Target, heat-shock protein Hsp20 from Acidobacteriota: MSRKRVLIRRYAGEVKYRRPSGPLWEPAADIYKTSEGWVIKLDLAGVRPDDLEVLIVGDELIVRGVRRDSFINEGWSYYQLEITYSRFERAISIPCDWTQACIRSESREGWLIVHITCDK

Starting antibody Fv, numbered sequentially along each chain: VH: EVQLLESGGGLVQPGGSLRLSCAASGFKISRNDMSWVRQAPGKGLEWVSAISGFDGTTYYADSVKGRFTISRDNSKNTLYLQMNSLRAEDTAVYYCVKQLGLGTYTVNDPTSSWGRGTTVTVSS VL: QSVLTQPPSVSEAPGQRVTIACSGSSSNIEDDYVSWYQQLPGKAPTLLIYYNDERASGVSDRFSGSKSGTSASLAISGLQSEDEADYYCAAWDDSSDSFVFGGGTKVTVL

Here is the predicted structure of the unmutated complex.
């Protein structure tokens, strides 16, 4: 019933640190334009809240962390593995004035959903 | 530069009404969470009410529900607090606040700003 | 009645370190960001720490914040007379849909 919330850190300046290399996994994202702004939906299935960091730096949404494989039990053998368990990062920029933006987020069913209300 | 200027405080009798105003500049109140926080003489801070910059949802402390109404006029960039059925325990300095955020509902610019406050005295 | 609990006062000699505990619950401190506010005598509060541990612009690195579980802490190192103030922790509380402040801690420099 209750949606899980995802805390976001918001910074005005640019992040000096760039990804040291491309992440092994880049979460898929849908971006919707709405009458009031934007909605960004990211597929973060299997990512724990403690392993997720969501940042807004200047005009970019940055979603990063690690997806861990804690599903395997002792005594199991691998037969076929296709799900990527690695560090991830996704940066998303949308055409809006982030200095005037109001932003909220929610997490449900493995989605991160970020709602952005901003002027053009 | 962010500025918040409260007005409308004063002396009022129990059961009376008062409307506080907060003129904001340097940012749009329509895009920021705004709140009222009060401080009774010699006491700590008490959050009173907030209005979401995202969708205008309003929130109230239990101590003021049903008596106080927060509102805003975005065209005037002004926040209001209508206070009805005032009680002696409502006596406080009332601060207008550009709030950091309302949990998972909004994430504002991380700079919080407070006005200088306006004094409300409820006394017979 | 404060949902977040702080000691009413702490004191130390100049140059020493003080810490201020802020105890909450799973409906606030554990799941939400903690912020800290400084209120100098006769003044309006100002933001000191946000996002649990980030210093607001212009705040000395003598101030630091931290969070563990349902508790948060503010530390002041190199205590100076100008640090005499009331300090408040704050967080959103999901159970009441309210922003809540701690009861405040008066810091005295001996």
């Amino acid at each position: 019933m209750s949606r899980k919330r995802v805390l976001i850190r918001r910074y005005a300046g640019e992040v000096k640190y760039r990804r040291p290399s491309g992440p092994l996994w880049e979460p898929a994202a849908d971006i919707y334009k709405t009458s009031e702004g934007w909605v960004i939906k990211l597929d973060l299935a299997g990512v724990r809240p403690d392993d997720l960091e969501v940042l807004i730096v200047g005009d970019e949404l940055i979603v990063r962390g690690v997806r861990r494989d804690s599903f395997i039990n002792e005594g199991w053998s691998y037969y076929q593995l296709e799900i990527t368990y690695s560090r991830f990062e996704r940066a998303i920029s949308i055409p809006c004035d982030w200095t005037q933006a109001c932003i909220r987020s929610e997490s449900r069913e493995g989605w991160l959903i970020v709602h952005i209300t901003c002027d053009k | 530069e962010v500025q918040l200027l409260e007005s409308g405080g004063g002396l009022v009798q129990p059961g009376g009404s008062l409307r506080l105003s907060c003129a904001a500049s340097g940012f749009k109140i329509s895009r920021n969470d705004m709140s009222w926080v009060r401080q009774a003489p010699g006491k700590g801070l008490e959050w009173v009410s907030a209005i979401s910059g995202f969708d205008g949802t309003t929130y109230y402390a239990d101590s003021v529900k049903g008596r106080f109404t927060i509102s805003r006029d975005n065209s005037k960039n002004t926040l209001y607090l209508q206070m009805n059925s005032l009680r002696a325990e409502d006596t406080a300095v009332y601060y207008c606040v550009k709030q950091l955020g309302l949990g998972t509902y909004t994430v504002n610019d991380p700079t919080s700003s407070w006005g200088r406050g306006t004094t409300v005295t409820v006394s017979s | 009645q404060s949902v977040l609990t702080q000691p009413p006062s702490v004191s130390e000699a100049p140059g020493q370190r003080v810490t201020i505990a802020c105890s909450g619950s799973s409906s606030n401190i554990e799941d939400d960001y903690v912020s800290w506010y400084q209120q100098l005598p006769g003044k309006a509060p100002t933001l000191l720490i946000y996002y649990n541990d980030e210093r607001a612009s212009g705040v000395s690195d003598r101030f630091s914040g931290s969070k563990s579980g349902t508790s948060a802490s503010l530390a002041i190192s190199g205590l100076q007379s100008e640090d005499e103030a009331d300090y408040y922790c704050a967080a959103w509380d999901d159970s009441s849909d309210s922003f809540v402040f701690g009861g405040g801690t008066k810091v005295t420099v001996l």

Every structure and effect on binding described here is a computed prediction, with no laboratory measurement behind it.

## Design 1

True or false: changing heavy aspartate 109 to leucine and light glutamate 30 to aspartate weakens predicted binding.

Result: False, predicted binding becomes far stronger. Both edits carry forward into the reference, the best design so far, on which the next edits are made.

Heavy Asp109 only grazes target Arg10, whereas leucine rests against Arg10, Tyr11 and Ala12. Even a charged residue like arginine has a hydrocarbon stem, so this patch probably suits a nonpolar partner. Heavy Tyr105 also gains a backbone hydrogen bond with target Ser105. Light residue 30 has no steady contact before or after, which points toward the leucine, although neither edit is tested alone.

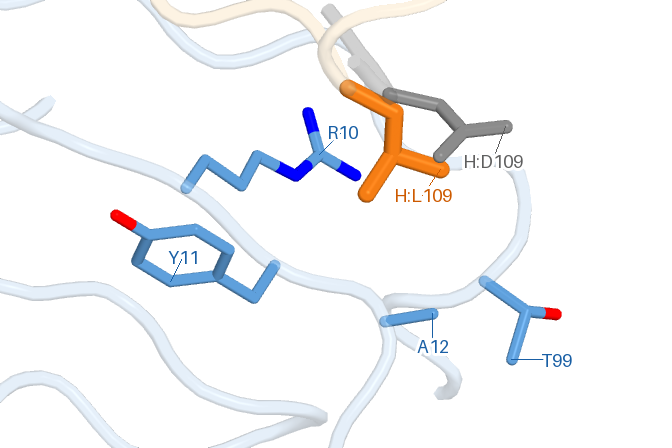
Heavy aspartate 109 to leucine, with the old side chain gray, the new one orange and target Arg10, Tyr11 and Ala12 blue. The close-ups each come from a single predicted structure, whose polar contacts are dashed; the text goes by what most predictions agree on, which may be fewer bonds.

## Design 2

Does changing heavy aspartate 55 to asparagine and light tyrosine 33 to proline improve predicted binding?

Result: No, it is a regression, and the reference stays.

Light Tyr33 lies against target Leu7 and Ile8, while proline keeps only Leu7. Losing the broad ring plausibly leaves this hydrophobic pair less covered, and proline may also constrain the loop. Heavy residue 55 just brushes target Arg104 either way.

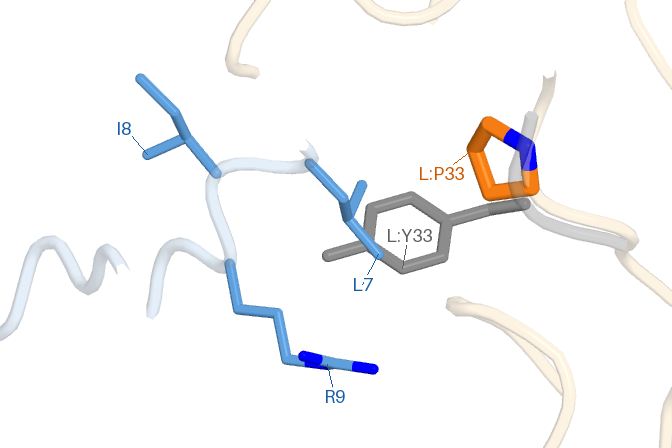
Light tyrosine 33 to proline beside target Leu7, Ile8 and Arg9.

## Design 3

Are light tyrosine 51 to glutamate and light glutamate 54 to tyrosine likely to make the binder stickier?

Result: No, it is predicted to be far less sticky, so neither edit is kept.

In the reference, light Tyr51 sits against target Arg9 and Tyr11 and hydrogen bonds to the Arg10 backbone. Light Glu54 forms a salt bridge with Arg9 and a hydrogen bond to Tyr11. Swapping them leaves no reliable pose, suggesting that the placement of ring and charge matters even when the loop's composition is unchanged.

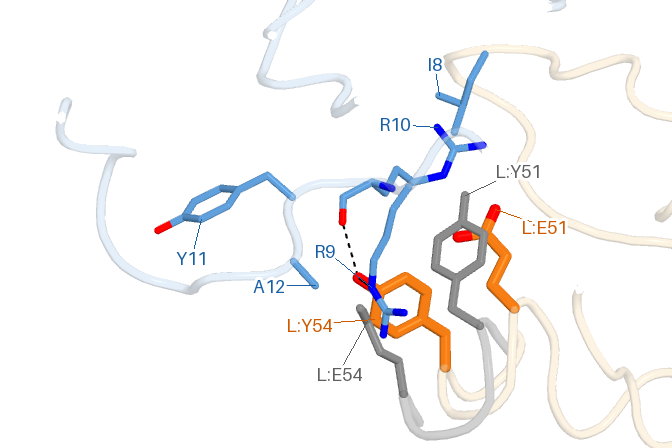
Light tyrosine 51 to glutamate and glutamate 54 to tyrosine near target Arg9, Arg10 and Tyr11.

## Design 4

How do heavy glycine 53 to asparagine and heavy valine 107 to glutamate affect the favorability of binding?

Result: Predicted favorability falls steeply.

Heavy Val107 normally nestles among target Ile8, Arg10, Ile103 and Arg104, with backbone hydrogen bonds to Arg10 and Ile103. The variant cannot be placed with confidence, but burying a charge between isoleucines is probably costly. Asparagine could also crowd the spot where heavy Gly53 skims target Cys102.

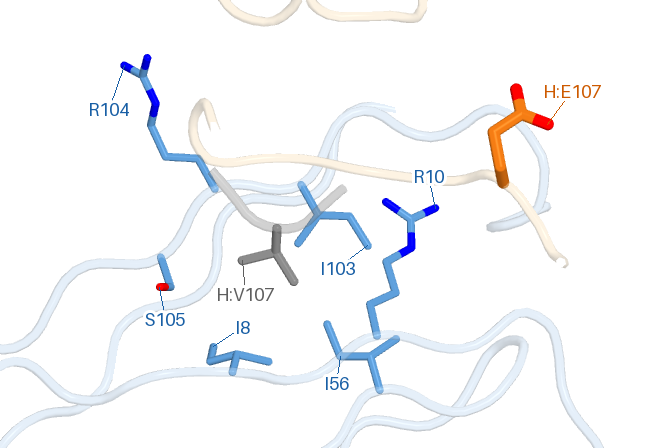
Heavy valine 107 to glutamate, overlaid on the reference pose, among target Ile8, Arg10 and Ile103.

## Design 5

Do heavy aspartate 55 to tyrosine and light tyrosine 51 to aspartate help the binder stick?

Result: No, modelled binding is much worse.

No dependable pose emerges. An acid near target Arg9 might look attractive, but aspartate is probably too short to reproduce the packing and hydrogen bond of light Tyr51. The bulky new heavy Tyr55, at a position near target Arg104, may contribute too.

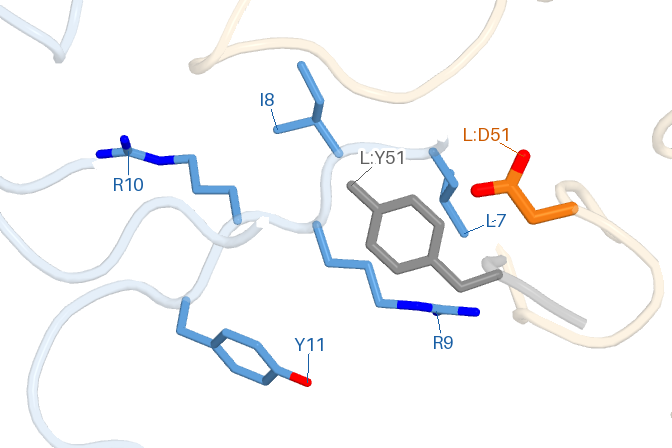
Light tyrosine 51 to aspartate beside target Arg9, Arg10 and Tyr11.

## Design 6

True or false: changing light aspartate 31 to asparagine and light aspartate 94 to tyrosine weakens predicted binding.

Result: False, predicted binding strengthens. This becomes the reference, with both edits retained.

Light Asp31 only skirts the target's N-terminal stretch, whereas asparagine leans on Arg5 and hydrogen bonds to its backbone. An amide can donate a hydrogen bond, which a carboxylate cannot. Light residue 94 trades its salt bridge with Arg5 for packing against it, so close fit may matter more here than opposite charge, though the edits' shares are unknown. Elsewhere, the backbone bond with target Ser105 passes from heavy Tyr105 to heavy Thr104.

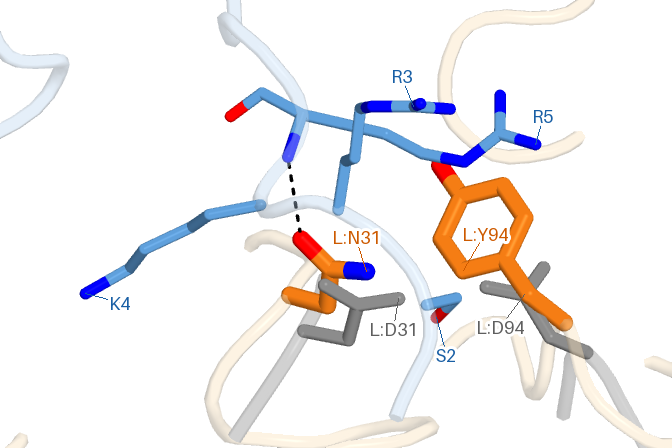
Light aspartate 31 to asparagine and aspartate 94 to tyrosine around target Arg3, Lys4 and Arg5.

## Design 7

Is the variant with heavy phenylalanine 54 to tyrosine and heavy asparagine 108 to tyrosine an improvement?

Result: No, it is a large predicted regression.

Heavy Phe54 covers target Cys102, Ile103, Arg104 and His115 in the reference, while heavy Asn108 hardly reaches Arg10. An added hydroxyl may fit poorly at the first site, or a large ring at the second. Without a trustworthy pose, the cause stays open.

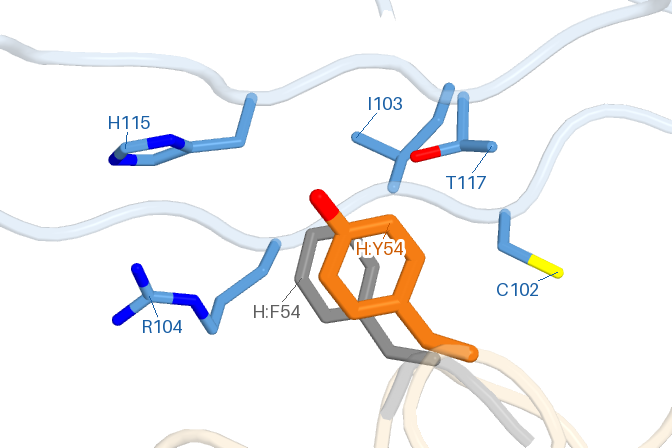
Heavy phenylalanine 54 to tyrosine, overlaid on the reference pose, against target Cys102, Arg104 and His115.

## Design 8

Are heavy asparagine 108 to glutamate and heavy leucine 109 to aspartate likely to make the binder stickier?

Result: No, it is expected to be much less sticky.

Two acids near target Arg10 replace an amide and the leucine that covers Arg10, Tyr11 and Ala12, and the binder's placement becomes uncertain. Together with design 1, this suggests that nonpolar bulk serves heavy position 109 better than negative charge, although Glu108 may add to the loss.

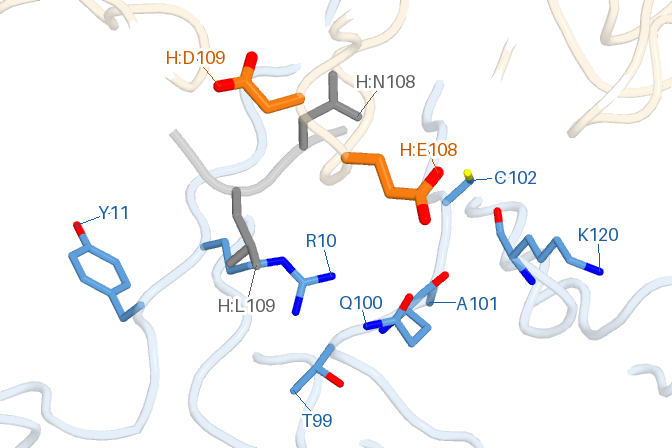
Heavy asparagine 108 to glutamate and leucine 109 to aspartate near target Arg10, Tyr11 and Thr99.

## Design 9

What do heavy arginine 31 to tyrosine and heavy proline 110 to valine do to the favorability of binding?

Result: Computed favorability drops sharply.

In the reference, heavy Arg31 rests on target Cys102, and heavy Pro110 scarcely meets Arg10. The variant has no convincing pose. A rigid ring may fit less well than flexible arginine, or the proline may be shaping the third heavy loop despite its slight contact.

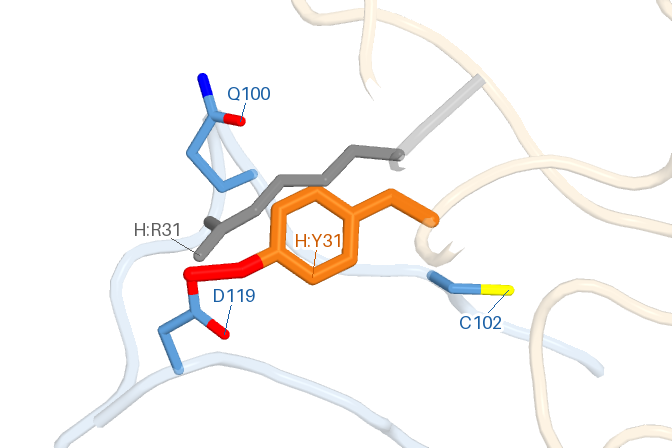
Heavy arginine 31 to tyrosine near target Gln100, Cys102 and Asp119.

## Design 10

Does the binder stick better with heavy leucine 109 to tyrosine and light serine 26 to glycine?

Result: No, predicted binding stays roughly level, and design 6 remains the reference.

Heavy Tyr109 keeps leucine's contacts with target Arg10, Tyr11 and Ala12 and adds Thr99. Light residue 26 goes from no steady contact to grazing target Ser2. The patch under heavy 109 seems to have room for a ring, but the added contacts bring no clear net gain.

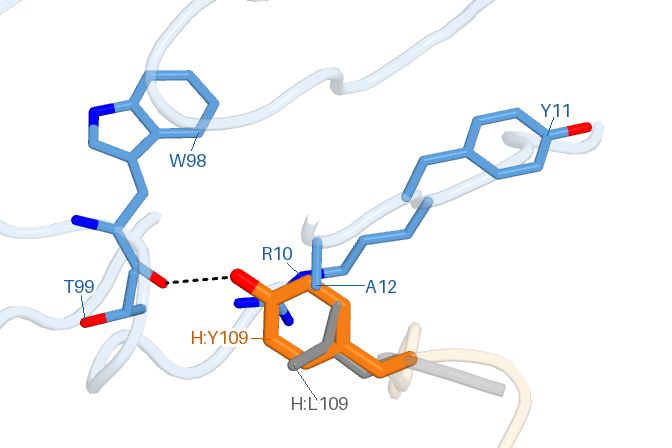
Heavy leucine 109 to tyrosine beside target Arg10, Tyr11, Ala12 and Thr99.

## Design 11

True or false: changing heavy proline 110 to lysine and light tyrosine 33 to threonine weakens predicted binding.

Result: True, and by a wide margin.

Light Tyr33 spans target Leu7, Ile8 and Arg9 in the reference, probably more than threonine can cover. Lysine, meanwhile, removes proline's rigidity and could bring positive charge near target Arg10. The modelled complex is too uncertain to separate these explanations.

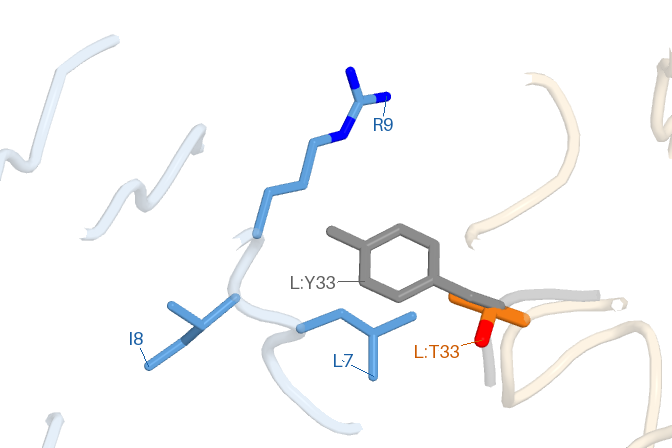
Light tyrosine 33 to threonine, overlaid on the reference pose, beside target Leu7, Ile8 and Arg9.

## Design 12

Do heavy proline 110 to threonine and light tyrosine 33 to asparagine represent an improvement?

Result: No, predicted binding regresses heavily.

Again there is no credible pose. Both replacements are neutral, so charge repulsion cannot explain this pair of designs. They share the loss of the ring over target Leu7 through Arg9 and of the heavy loop's proline, and either could matter.

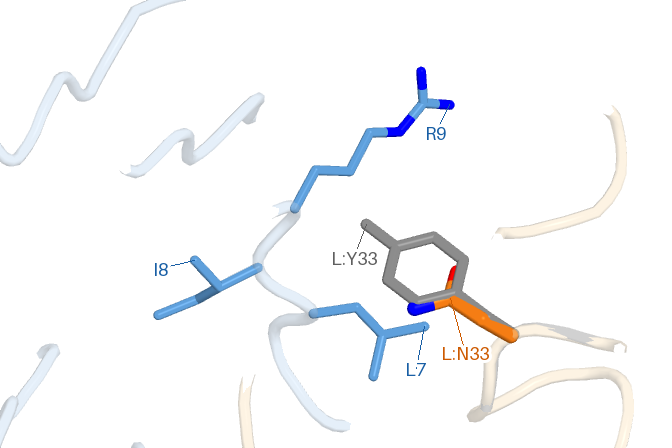
Light tyrosine 33 to asparagine, overlaid on the reference pose, beside target Leu7, Ile8 and Arg9.

## Design 13

Are heavy valine 107 to leucine and light tyrosine 51 to arginine likely to give a stickier binder?

Result: No, the prediction is a far less sticky one.

The variant's placement is unresolved. Leucine stays hydrophobic but branches farther from the backbone than valine, which may fit badly between target Ile8 and Ile103. Arginine replaces the ring lying against target Arg9 with a like charge, so the leucine may not be responsible.

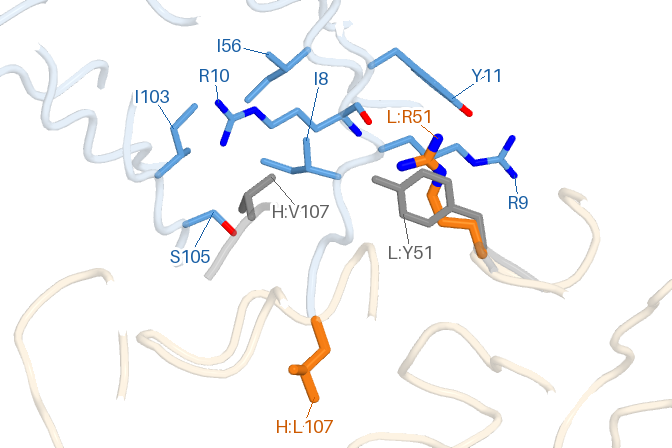
Heavy valine 107 to leucine and light tyrosine 51 to arginine, overlaid on the reference pose, near target Ile8, Arg9 and Ile103.

## Design 14

How does the favorability of binding respond to heavy valine 107 to isoleucine and light tyrosine 33 to histidine?

Result: Predicted favorability is about the same, so the reference stands.

Heavy Ile107 keeps valine's packing and backbone bonds and also reaches target Ser105, perhaps because both side chains branch next to the backbone. Light His33 stays on target Leu7, exchanging packing on Ile8 and Arg9 for a hydrogen bond to the Ile8 backbone. A smaller aromatic ring appears tolerable in this combination.

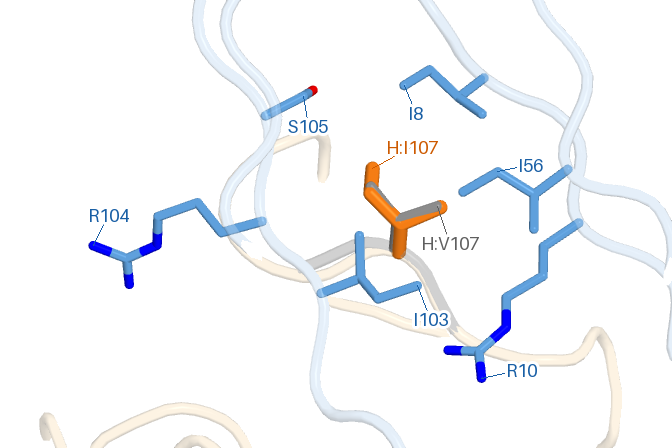
Heavy valine 107 to isoleucine among target Ile8, Arg10, Ile103 and Ser105.

## Design 15

Would light asparagine 31 to tyrosine and light aspartate 32 to methionine make the binder stick better?

Result: No, computed binding is far worse.

Light Tyr31 retains the hydrogen bond to the target Arg5 backbone but loses asparagine's packing there. Light residue 32 only brushes target Leu7 in either form. Heavy Thr104 loses its hydrogen bonds with target Arg5 and Ser105, suggesting that added bulk in the light loop disturbs the neighboring heavy loop.

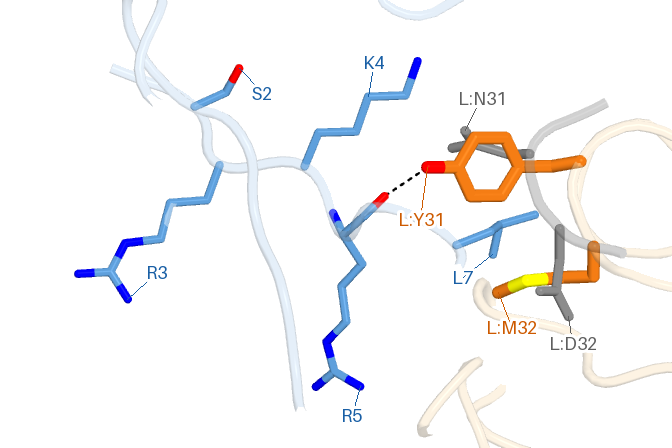
Light asparagine 31 to tyrosine and aspartate 32 to methionine near target Lys4, Arg5 and Leu7.

## Design 16

True or false: changing heavy valine 107 to glycine and light tyrosine 94 to arginine weakens predicted binding.

Result: True, predicted binding becomes much weaker.

With no side chain, heavy Gly107 loses all of valine's packing, and the backbone bond with target Ile103 goes too, leaving only the bond to Arg10. Light Arg94 gives up target Arg5 and just grazes Arg3, plausibly repelled by this positively charged stretch. Both losses could contribute.

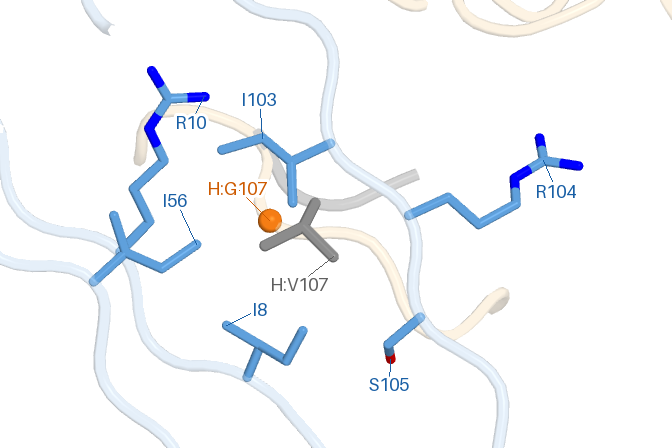
Heavy valine 107 to glycine among target Ile8, Arg10, Ile103 and Arg104.

## Design 17

Does the variant with heavy arginine 31 to lysine and heavy threonine 106 to tyrosine improve on the reference?

Result: No, it is a predicted regression.

Heavy Lys31 keeps the contact with target Cys102 and adds a salt bridge to Asp119, while heavy residue 106 remains at the fringe of Ile103 and Arg104. Those contacts do not explain the decline, but losses nearby might. Heavy Thr104 loses its backbone bond with target Ser105, and heavy Phe54 and Val107 come away from target His115 and Arg104, respectively.

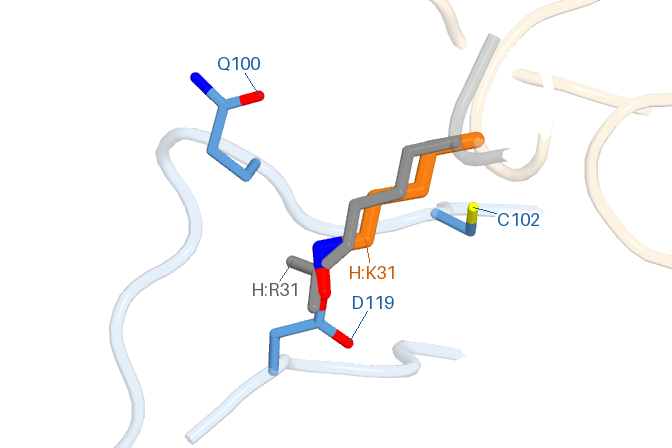
Heavy arginine 31 to lysine near target Gln100, Cys102 and Asp119.

## What this target wants

The best design overall is design 6: VH: EVQLLESGGGLVQPGGSLRLSCAASGFKISRNDMSWVRQAPGKGLEWVSAISGFDGTTYYADSVKGRFTISRDNSKNTLYLQMNSLRAEDTAVYYCVKQLGLGTYTVNLPTSSWGRGTTVTVSS VL: QSVLTQPPSVSEAPGQRVTIACSGSSSNIDNDYVSWYQQLPGKAPTLLIYYNDERASGVSDRFSGSKSGTSASLAISGLQSEDEADYYCAAWDYSSDSFVFGGGTKVTVL

It carries heavy Leu109 and light Asp30, Asn31 and Tyr94. It is predicted to bind far better than the starting design, with moderate confidence in the modelled interface.

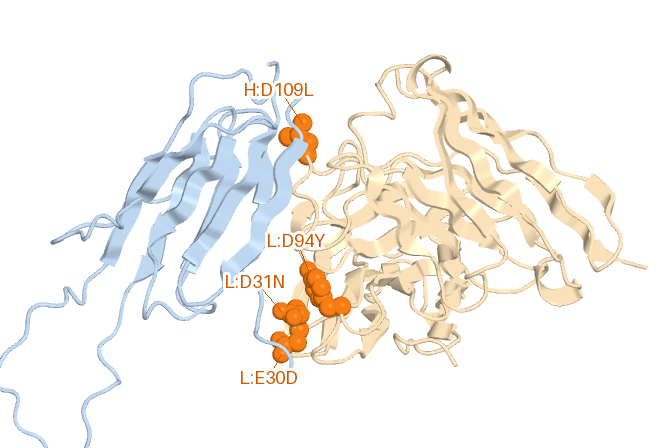
The final complex, with the target pale blue, the binder pale orange and side chains that differ from the start as orange spheres.

Because the edits come in pairs, preferences at single positions are inferences. In the heavy chain, the predictions favor valine or isoleucine at 107, between target Ile8 and Ile103, and leucine or tyrosine at 109, over Arg10 through Ala12. They also favor keeping Phe54 against the target's strands and Thr104 bonded to target Arg5 and Ser105.

In the light chain, they favor an aromatic ring at 33 beside target Leu7, with Tyr51 and Glu54 holding target Arg9 and Tyr11. Neutral Asn31 and Tyr94 fit against target Arg5, while Asp30 pairs with target Lys4 in the final model.

The predictions argue against acids at heavy 107 or 109, glycine at heavy 107, charges at light 51 and small nonaromatic residues at light 33. Replacing heavy Pro110 or enlarging light 31 and 32 together also looks risky. Although this target surface is rich in arginine, the favored designs rely mostly on close packing and backbone hydrogen bonds, with acids in only a few well-placed spots.